The binder in these notes covers an exposed patch of β-strands and neighboring loops on its target, a DUF6702 family protein from Pseudoalteromonas. The patch is chemically mixed: greasy side chains and a tyrosine lie beside a histidine, several acids stand around them, and an arginine and an asparagine sit toward one edge. No binding was ever measured here: the structures are models, and every outcome reported is a computed prediction.

Target sequence: MNTKLLIMSLLFVSSSGVAHQLKSAKTTVHINRVNGHVEVLHRYYVHDVEHAAEVLFGTNTDIFTNMEAQKRFADYVSEHVHFKVAGGKRLSLVNLGTHIDGPFFIVYQETQSSGKHAIVSMQNRVLQDIWPEQINMVYFEEKNSIRSLHFDKGDDWLPIIFNEAR

Starting binder sequence: MKKFANQQILFELEQIVKEKREKGVEISFAEEFEIIQLLLQLGKTTDKEEAKKLKKKAKEKLKKYLGLKEEEIDEFFVKAFKNFQ

Computed backbone of the complex, before any changes:
């Protein structure tokens, strides 16, 4: 079954509930001034994660009570969000953990090194393989300013300049 | 389900973390996540002795990682757990 047919099946099943729901996510990125780690927080709607887990891991997946399913979703996130630093190398992030905050599923990531991290581009395709309308908003937080990117389906690597000096 | 009570806990912690960051006190994500787990477990537990232990640990971490004074910690718990009886 091709991706188009699978997407149509998902839309049919949830058409009455999804037709009025914005498919979006929020990610924040900042550099911790004490340890120099890049810290990344992802916020997804828990209903979207629940549906995605059914597609990715099977129809009996309960994201609310199954800690392994939560970990598997966090691993899926890490496979679809990437940063490049100056020189072209990808930033190495680890998953710290997850929790549910009301209607939101939260994923925490950080680097394990305190080296300088001059991020020059980002890729964020999370949930876009499931919903073509998914918009992933990313905010790069500095002391006095915020820069943003937004990723629609079809976006790949988008340029940004973000480092601890800013 | 008790998910709205967790929202208040997390909201009040987020406000303190933001305020402290503006004043130059920065908690790591690992430290913040540790506090979050303690507070969420505290909001979930029904055993009074377990709750006392969790609250004591959370107070120690709030003081250690965020530099909160006892009065600020007391105010945090009042605000964060206002929907708990």
């Amino acid at each position: 079954m091709n991706t188009k047919l699978l997407i149509m099946s998902l839309l049919f099943v949830s058409s009455s509930g999804v037709a009025h729901q914005l498919k979006s996510a929020k990610t924040t990125v900042h550099i911790n001034r004490v340890n120099g780690h890049v810290e990344v927080l992802h916020r997804y709607y828990v209903h979207d994660v629940e549906h995605a887990a059914e597609v990715l891991f099977g129809t009996n997946t309960d994201i609310f009570t199954n800690m392994e399913a939560q970990k598997r979703f966090a691993d899926y996130v890490s496979e679809h969000v990437h940063f490049k630093v100056a020189g072209g190398k990808r930033l190495s992030l680890v998953n710290l953990g997850t929790h549910i905050d009301g209607p939101f599923f939260i994923v925490y990531q950080e680097t394990q090194s305190s080296g300088k991290h001059a991020i020059v581009s980002m890729q964020n395709r999370v949930l876009q393989d499931i919903w073509p309308e998914q918009i992933n908003m990313v905010y790069f937080e500095e002391k006095n300013s915020i820069r943003s990117l937004h990723f629609d389906k079809g976006d790949d690597w988008l340029p940004i300049i973000f480092n601890e000096a800013r | 389900m008790k998910k709205f009570a967790n929202q208040q806990i997390l909201f009040e912690l987020e406000q303190i973390v933001k305020e402290k960051r503006e004043k130059g006190v920065e908690i790591s994500f690992a430290e913040e996540f540790e506090i979050i787990q303690l507070l969420l477990q505290l909001g979930k537990t029904t055993d009074k002795e377990e709750a006392k232990k969790l609250k004591k640990k959370a107070k120690e971490k709030l003081k250690k990682y965020l530099g909160l004074k006892e009065e600020e910690i007391d105010e945090f718990f009042v605000k964060a757990f206002k929907n708990f009886q």

The starting binder was a small helical protein of 85 residues. On helix 1, Q7 and L10 faced the target's H99, D101 and G102. The loop before helix 2 brought E26 and I27 to the target's H30, N32 and R33. On helix 2, F29 and F33 lay over the target's V40, L41 and Y108 and the strand around H99, while I36 and L40 also rested on H99. Each mutant below was compared with the working design, meaning the best design so far.

The first mutant carried the replacements Q7Y, L10Y and R21E, all on helix 1. Q7 had touched the target's D101 and G102, L10 had touched H99 and D101, and the backbone of R21 had hydrogen-bonded to the target's R33. The trio was predicted to be severely damaging, and the working design stayed unchanged. The model found no dependable placement for the mutant, so there were no new contacts to read. Two bulky rings may have crowded the helix against the target, but the three effects could not be separated.

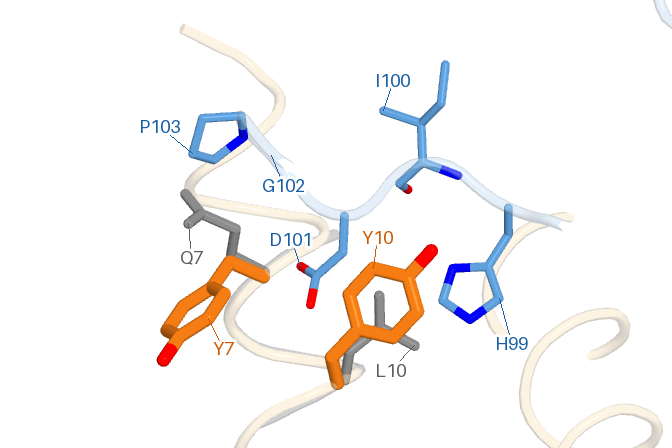
Close-up of binder replacements Q7Y and L10Y, laid onto the earlier design's pose, with the old side chains in gray, the new ones in orange and the target's H99, I100, D101, G102 and P103 in blue. The close-ups each come from a single predicted structure, whose polar contacts are dashed; the text goes by what most predictions agree on, which may be fewer bonds.

The next mutant combined I27L, A30L and I36E. The backbone of I27, in the loop, had hydrogen-bonded to the target's N32; A30 had only grazed the target's L96 and E110; I36 had sat against H99. In silico this mutant underperformed by a wide margin and was dropped. Its placement was again unreliable. A likely contributor was I36E, which put a charge where a greasy side chain had been, though the other two replacements could not be cleared.

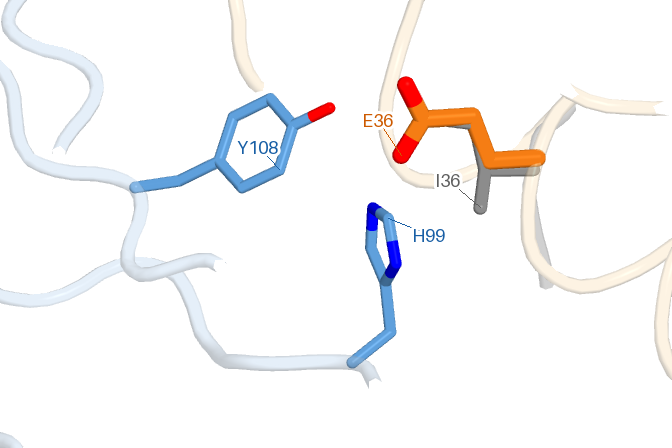
Close-up of binder replacement I36E, laid onto the earlier design's pose, with the target's H99 and Y108.

E26V was then tried alone. In the loop, the E26 side chain had formed a salt bridge with the target's R33, hydrogen bonds to H30 and to the backbone of R33, and contacts with N32, although it also lay near the like-charged E39. The replacement was predicted to be damaging, so E26 was kept. V26 rested on the target's V34 instead, A30 picked up L96, and I27 lost its backbone hydrogen bond to N32. One possible reason is that valine cannot pair with a charged arginine.

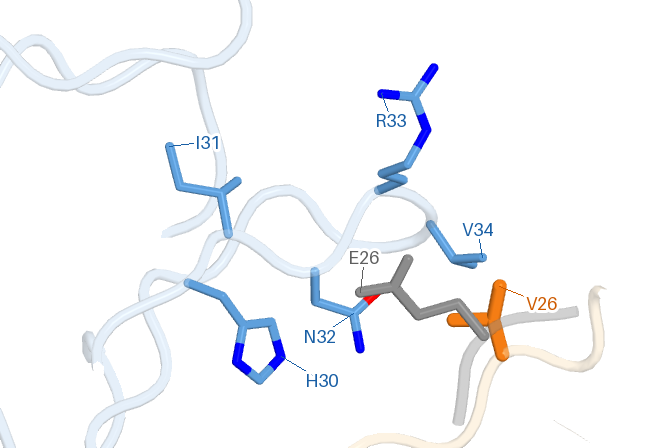
Close-up of binder replacement E26V with the target's H30, I31, N32, R33 and V34.

F29K tested the start of helix 2. The F29 side chain had covered the target's E39, V40, L41 and Y108, while its backbone hydrogen-bonded to E39. This single replacement underperformed heavily in silico, and F29 remained. No trustworthy placement came out of the model. The probable reason is that a charged lysine was a poor substitute for a large greasy ring over V40, L41 and Y108, even with an acid nearby.

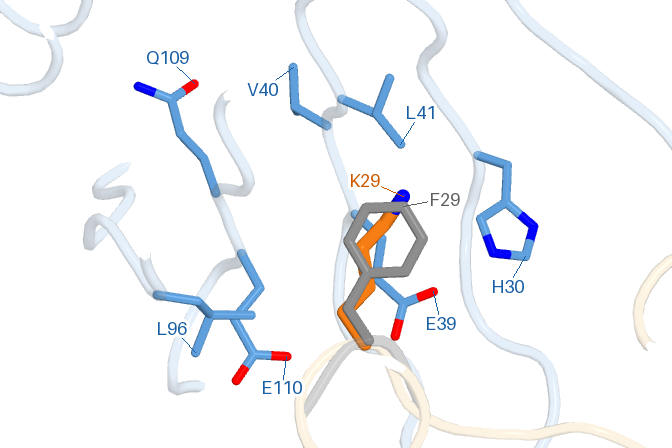
Close-up of binder replacement F29K, laid onto the earlier design's pose, with the target's H30, E39, V40, L41, L96, Q109 and E110.

Another trio followed: R21L, I27M and S28N. R21 and I27 had each offered a backbone hydrogen bond, to the target's R33 and N32 respectively, and S28 had sat at the fringe of N32, N35 and E39. Severe damage was predicted, and none of the three was adopted. With no settled placement to inspect, the contacts could not say which replacement was responsible.

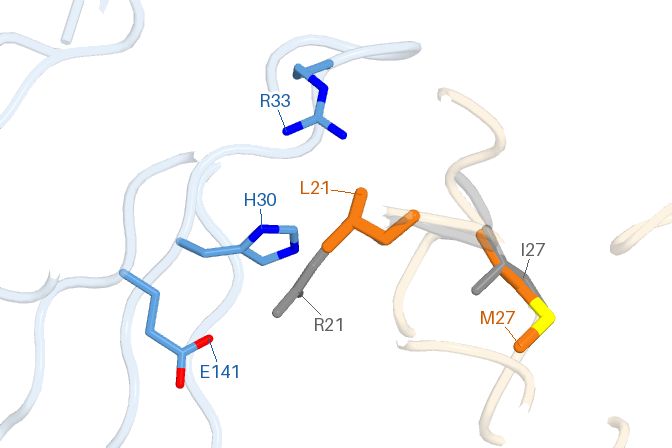
Close-up of binder replacements R21L and I27M, laid onto the earlier design's pose, with the target's H30, R33 and E141.

F33L, one turn along helix 2 from F29, exchanged an aromatic ring for a smaller greasy side chain. F33 had lain against the target's G97, T98, H99 and Y108. The mutant underperformed in silico, and F33 stayed in the working design. L33 still met G97 and Y108 and added L96, but it no longer reached T98 or H99. That loss may have mattered, but the contacts alone did not prove it.

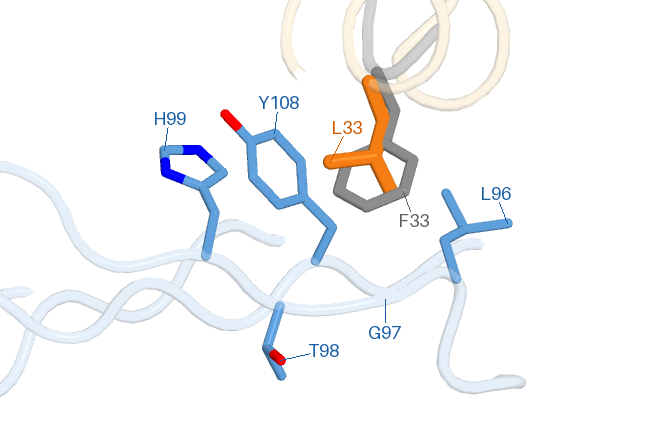
Close-up of binder replacement F33L with the target's L96, G97, T98, H99 and Y108.

I36Q examined a helix 2 position by itself. I36 had rested on the target's H99. Swapping it for glutamine was predicted to be highly damaging, and the isoleucine was retained. The mutant had no reliable placement. Glutamine is about as long as isoleucine is bulky, but it is polar, and the likely cost was the loss of a greasy surface against H99.

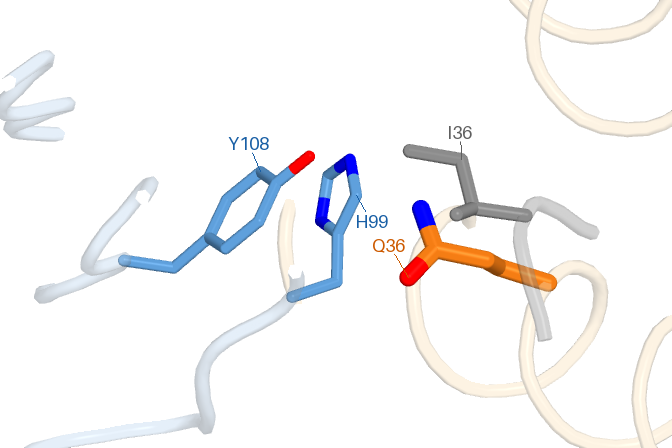
Close-up of binder replacement I36Q with the target's H99 and Y108.

Q7R, R21Q and E26Q were made together. Q7 had touched the target's D101 and G102, the backbone of R21 had bonded to R33, and E26 had held R33 through its charge and hydrogen bonds. The mutant fell far behind the working design in silico and was not carried forward. The modelled placement could not be trusted. Q26 would have stayed polar but lost the negative charge that suited R33, a plausible part of the trouble, though nothing here isolated it.

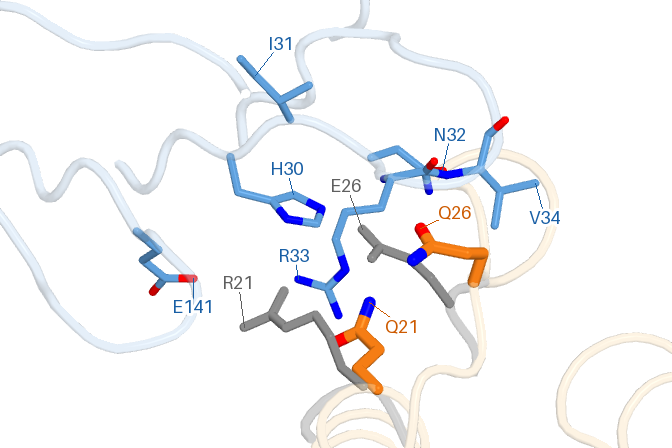
Close-up of binder replacements R21Q and E26Q, laid onto the earlier design's pose, with the target's H30, I31, N32, R33, V34 and E141.

E14K reversed a charge on helix 1. E14 had made no lasting contact with the target. The mutant outperformed the working design in silico and took its place, so K14 was carried forward. The new lysine formed a salt bridge with the target's D101. The attraction between opposite charges is the likely reason for the predicted gain.

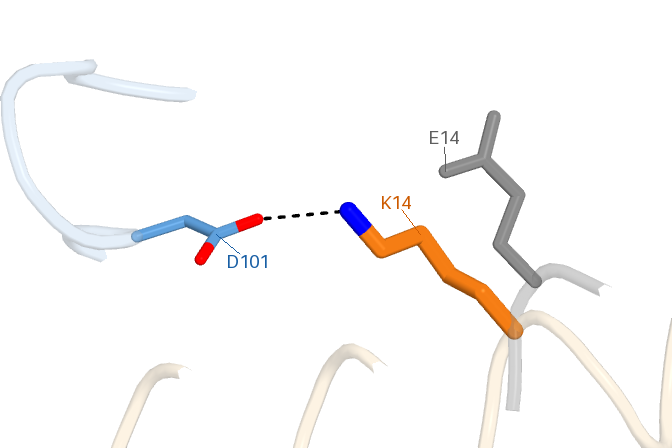
Close-up of binder replacement E14K with the target's D101.

With K14 in place, R21L was tested alone. The backbone of R21 had hydrogen-bonded to the target's R33, while its side chain had no listed role there. The mutant was predicted to be damaging, and R21 was kept. L21 had no lasting contact, and E26 lost its salt bridge with R33 as well. Why a side-chain change disturbed these contacts was not clear from the model.

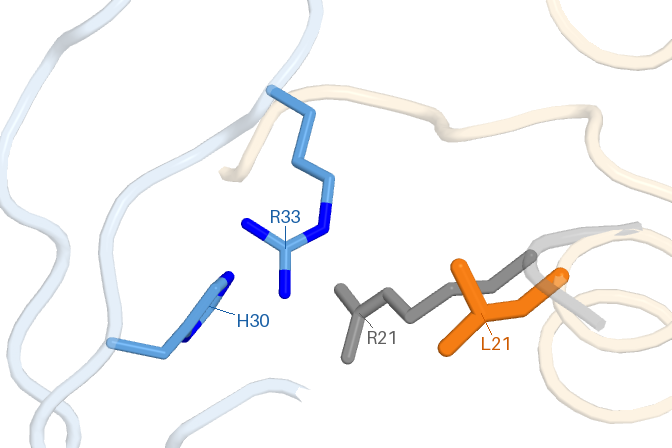
Close-up of binder replacement R21L with the target's H30 and R33.

L10I, R21W and E26Y came next as a set. L10 had touched the target's H99 and D101, R21 had its backbone bond to R33, and E26 had paired with R33 and lain against N32. The set was predicted to be tolerated, performing about level with the working design, which was left as it was. I10 kept the contacts of L10, W21 moved onto the target's R166, and Y26 rested on R33 and V34. K14 exchanged its salt bridge with D101 for a hydrogen bond to Y108. New contacts may have offset lost ones, but a set cannot show that each replacement was harmless.

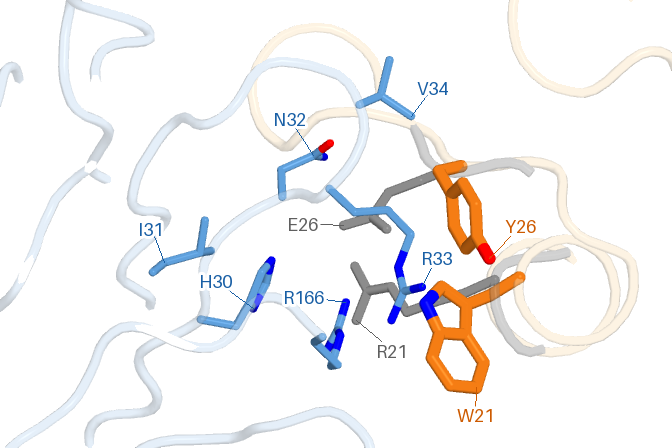
Close-up of binder replacements R21W and E26Y with the target's H30, I31, N32, R33, V34 and R166.

K14I, I27V and F33L were then combined. K14 had its salt bridge with the target's D101, I27 its backbone bond to N32, and F33 its contacts with L96, G97, T98, H99 and Y108. In silico the mutant underperformed, and all three replacements were discarded. The binder had settled differently on the target: I14 lay on I135 and H150, V27 skimmed S148, and L33 met L10 and L11 of the target. Isoleucine cannot pair with D101, but with the whole placement altered, no single cause could be assigned.

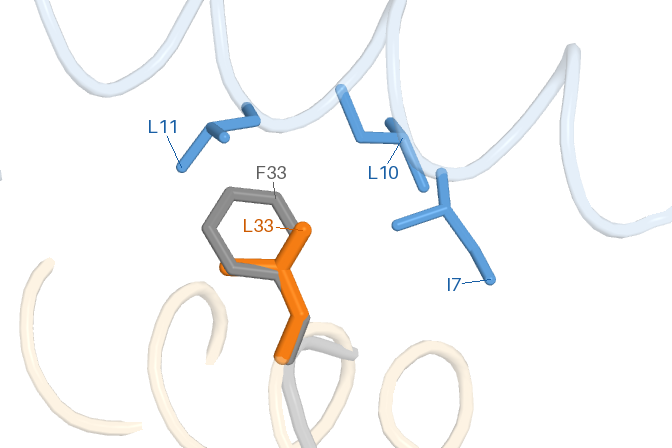
Close-up of binder replacement F33L, with the old binder laid onto the new pose and the target's I7, L10 and L11.

L10K, F29N and L40D replaced three greasy side chains with polar or charged ones. L10 had touched the target's H99 and D101; F29 had covered H30, E39, V40, L41 and Y108, with its backbone bonded to E39; L40 had rested on H99. The trio was predicted to be extremely damaging, and the working design did not change. Its placement was too uncertain to read. Loss of greasy surface is the simplest explanation, shared among three positions.

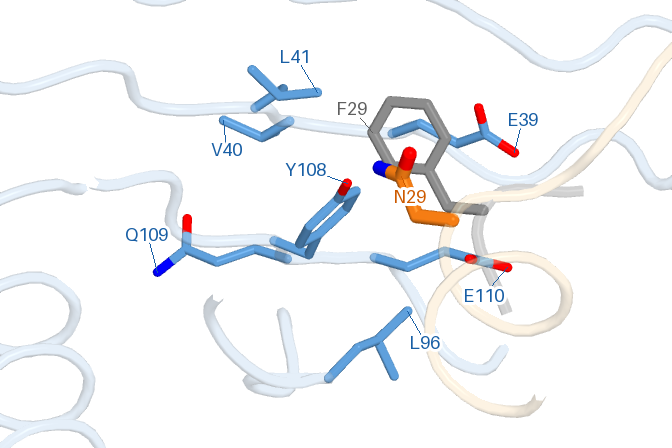
Close-up of binder replacement F29N with the target's E39, V40, L41, L96, Y108, Q109 and E110.

A30R lengthened a small side chain on helix 2. A30 had only grazed the target's L96 and E110. The replacement was predicted to be advantageous, and R30 joined K14 in the working design. R30 lay along L96 and formed a salt bridge with E110. E26 gained hydrogen bonds to H30 and N32 and a contact with V34, whereas L10 lost H99 and the backbones of R21 and I27 lost their bonds to R33 and N32. The new charge pairing probably outweighed those losses.

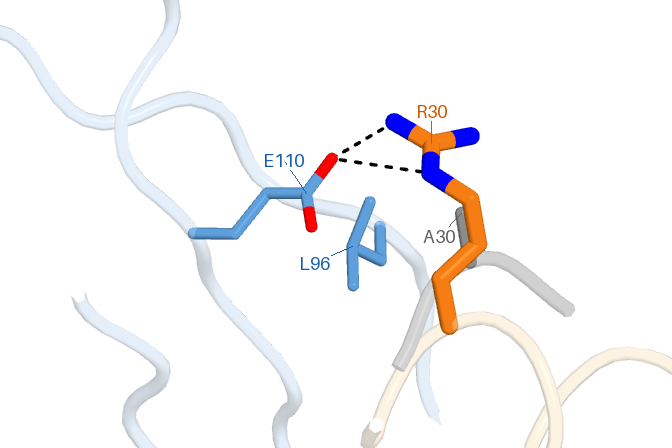
Close-up of binder replacement A30R with the target's L96 and E110.

F29M put a flexible, greasy chain in place of the ring. F29 had covered the target's E39, V40, L41 and Y108, with its backbone bonded to E39. The mutant performed about as well as the working design in silico, so the replacement was predicted to be tolerated but was not adopted. M29 kept those contacts and added L96. L40 regained H99, while F33 lost T98. Methionine's size and greasy character probably let it stand in for phenylalanine.

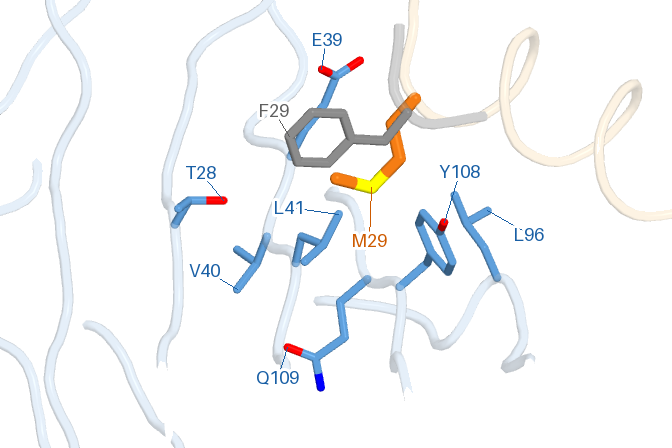
Close-up of binder replacement F29M with the target's T28, E39, V40, L41, L96, Y108 and Q109.

Q7L, E26W and F29N were introduced together. Q7 had touched the target's G102; E26 had paired with R33, hydrogen-bonded to H30 and N32, and touched V34; F29 had covered E39, V40, L41 and Y108. This mutant was predicted to be damaging and was set aside. L7 kept G102, but W26 had no lasting contact. N29 kept its backbone bond to E39 and its contact with Y108, yet lost V40 and L41. Asparagine's short, polar side chain was a likely weakness, although E26W was also a suspect.

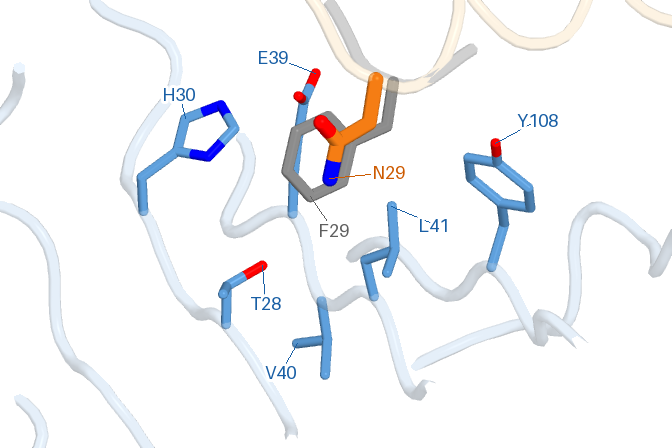
Close-up of binder replacement F29N with the target's T28, H30, E39, V40, L41 and Y108.

Q7P, E26A and F29V altered the same three positions, with the same old contacts at stake: G102 for Q7, the R33 edge for E26, and the greasy patch beside E39 for F29. The mutant trailed the working design by a large margin in silico and was rejected. The binder shifted on the target. P7 lost G102, A26 kept only V34, and V29 held E39 and L41 but not V40 or Y108. Proline tends to disrupt helices, which may have contributed, but the trio hid the individual effects.

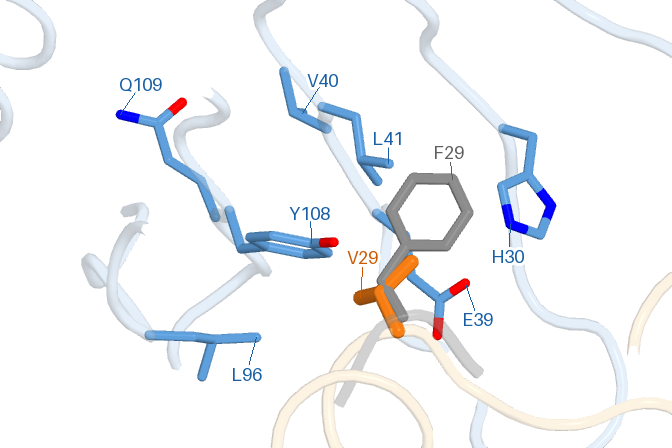
Close-up of binder replacement F29V with the target's H30, E39, V40, L41, L96, Y108 and Q109.

E26S, F29M and F33V formed another combination. E26 had its salt bridge with the target's R33 and its hydrogen bonds to H30 and N32; F29 had E39, V40, L41 and Y108; F33 had L96, G97, T98, H99 and Y108. The trio outperformed the working design in silico, and all three replacements were carried forward. S26 merely brushed V34. M29 held E39, V40 and Y108 and added L96, V33 kept L96 and Y108, and both L10 and L40 met H99 again. Better contact with H99 by those two leucines may have helped, but the credit belonged to the trio as a whole.

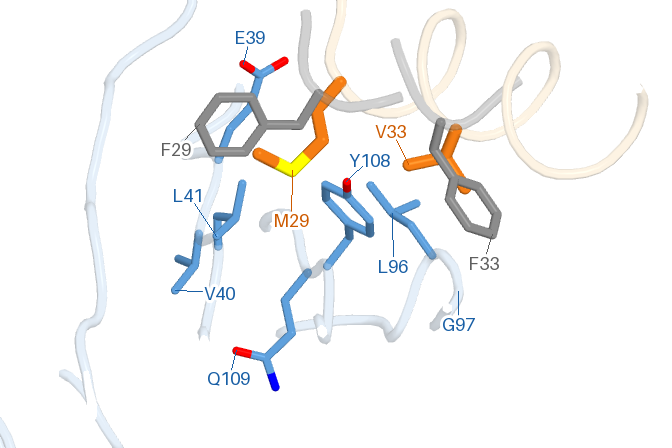
Close-up of binder replacements F29M and F33V with the target's E39, V40, L41, L96, G97, Y108 and Q109.

That mutant was the overall best. It differed from the starting binder by E14K, E26S, F29M, A30R and F33V, and it was predicted to be far better than the start, with a confidently modelled interface.

Best binder sequence: MKKFANQQILFELKQIVKEKREKGVSISMREEVEIIQLLLQLGKTTDKEEAKKLKKKAKEKLKKYLGLKEEEIDEFFVKAFKNFQ

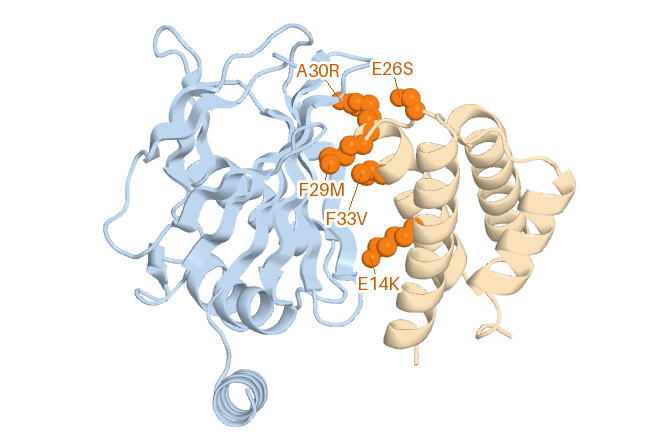
The whole final complex, with the target in pale blue, the binder in pale orange and the side chains that differ from the start as orange spheres.

What this target wanted, according to the predictions, was a greasy core with positive charges placed opposite its acids. The clearest lessons came from single replacements. At position 14 the predictions favored lysine, facing the target's D101, and at position 30 arginine, which reached E110 while lying along L96. At position 36 they favored isoleucine against H99; glutamine alone was severely damaging there, and glutamate appeared only in a failed trio.

Position 29 called for a sizeable greasy side chain over V40 and Y108. Phenylalanine and methionine performed alike, lysine was to be avoided, and asparagine and valine appeared only in mutants that lost ground. Position 33 also faced L96 and Y108, but its rule was less tidy: leucine was damaging in place of phenylalanine, whereas valine belonged to a successful trio. Leucines at positions 10 and 40 supported H99. Isoleucine at 10 was part of a tolerated set, while lysine at 10 and aspartate at 40 shared a failed one.

The loop edge needed more caution. Valine at position 26 was damaging in the starting design, yet serine there was part of the best trio, so the salt bridge to R33 did not look indispensable. Leucine at position 21 was damaging for reasons the contacts left open. Position 7 lay near G102, but its replacements were never tested alone, so the harm seen with tyrosine, arginine or proline there remained only a warning. Overall, the predictions favored keeping polar replacements out of the greasy core and matching charge to charge around its rim.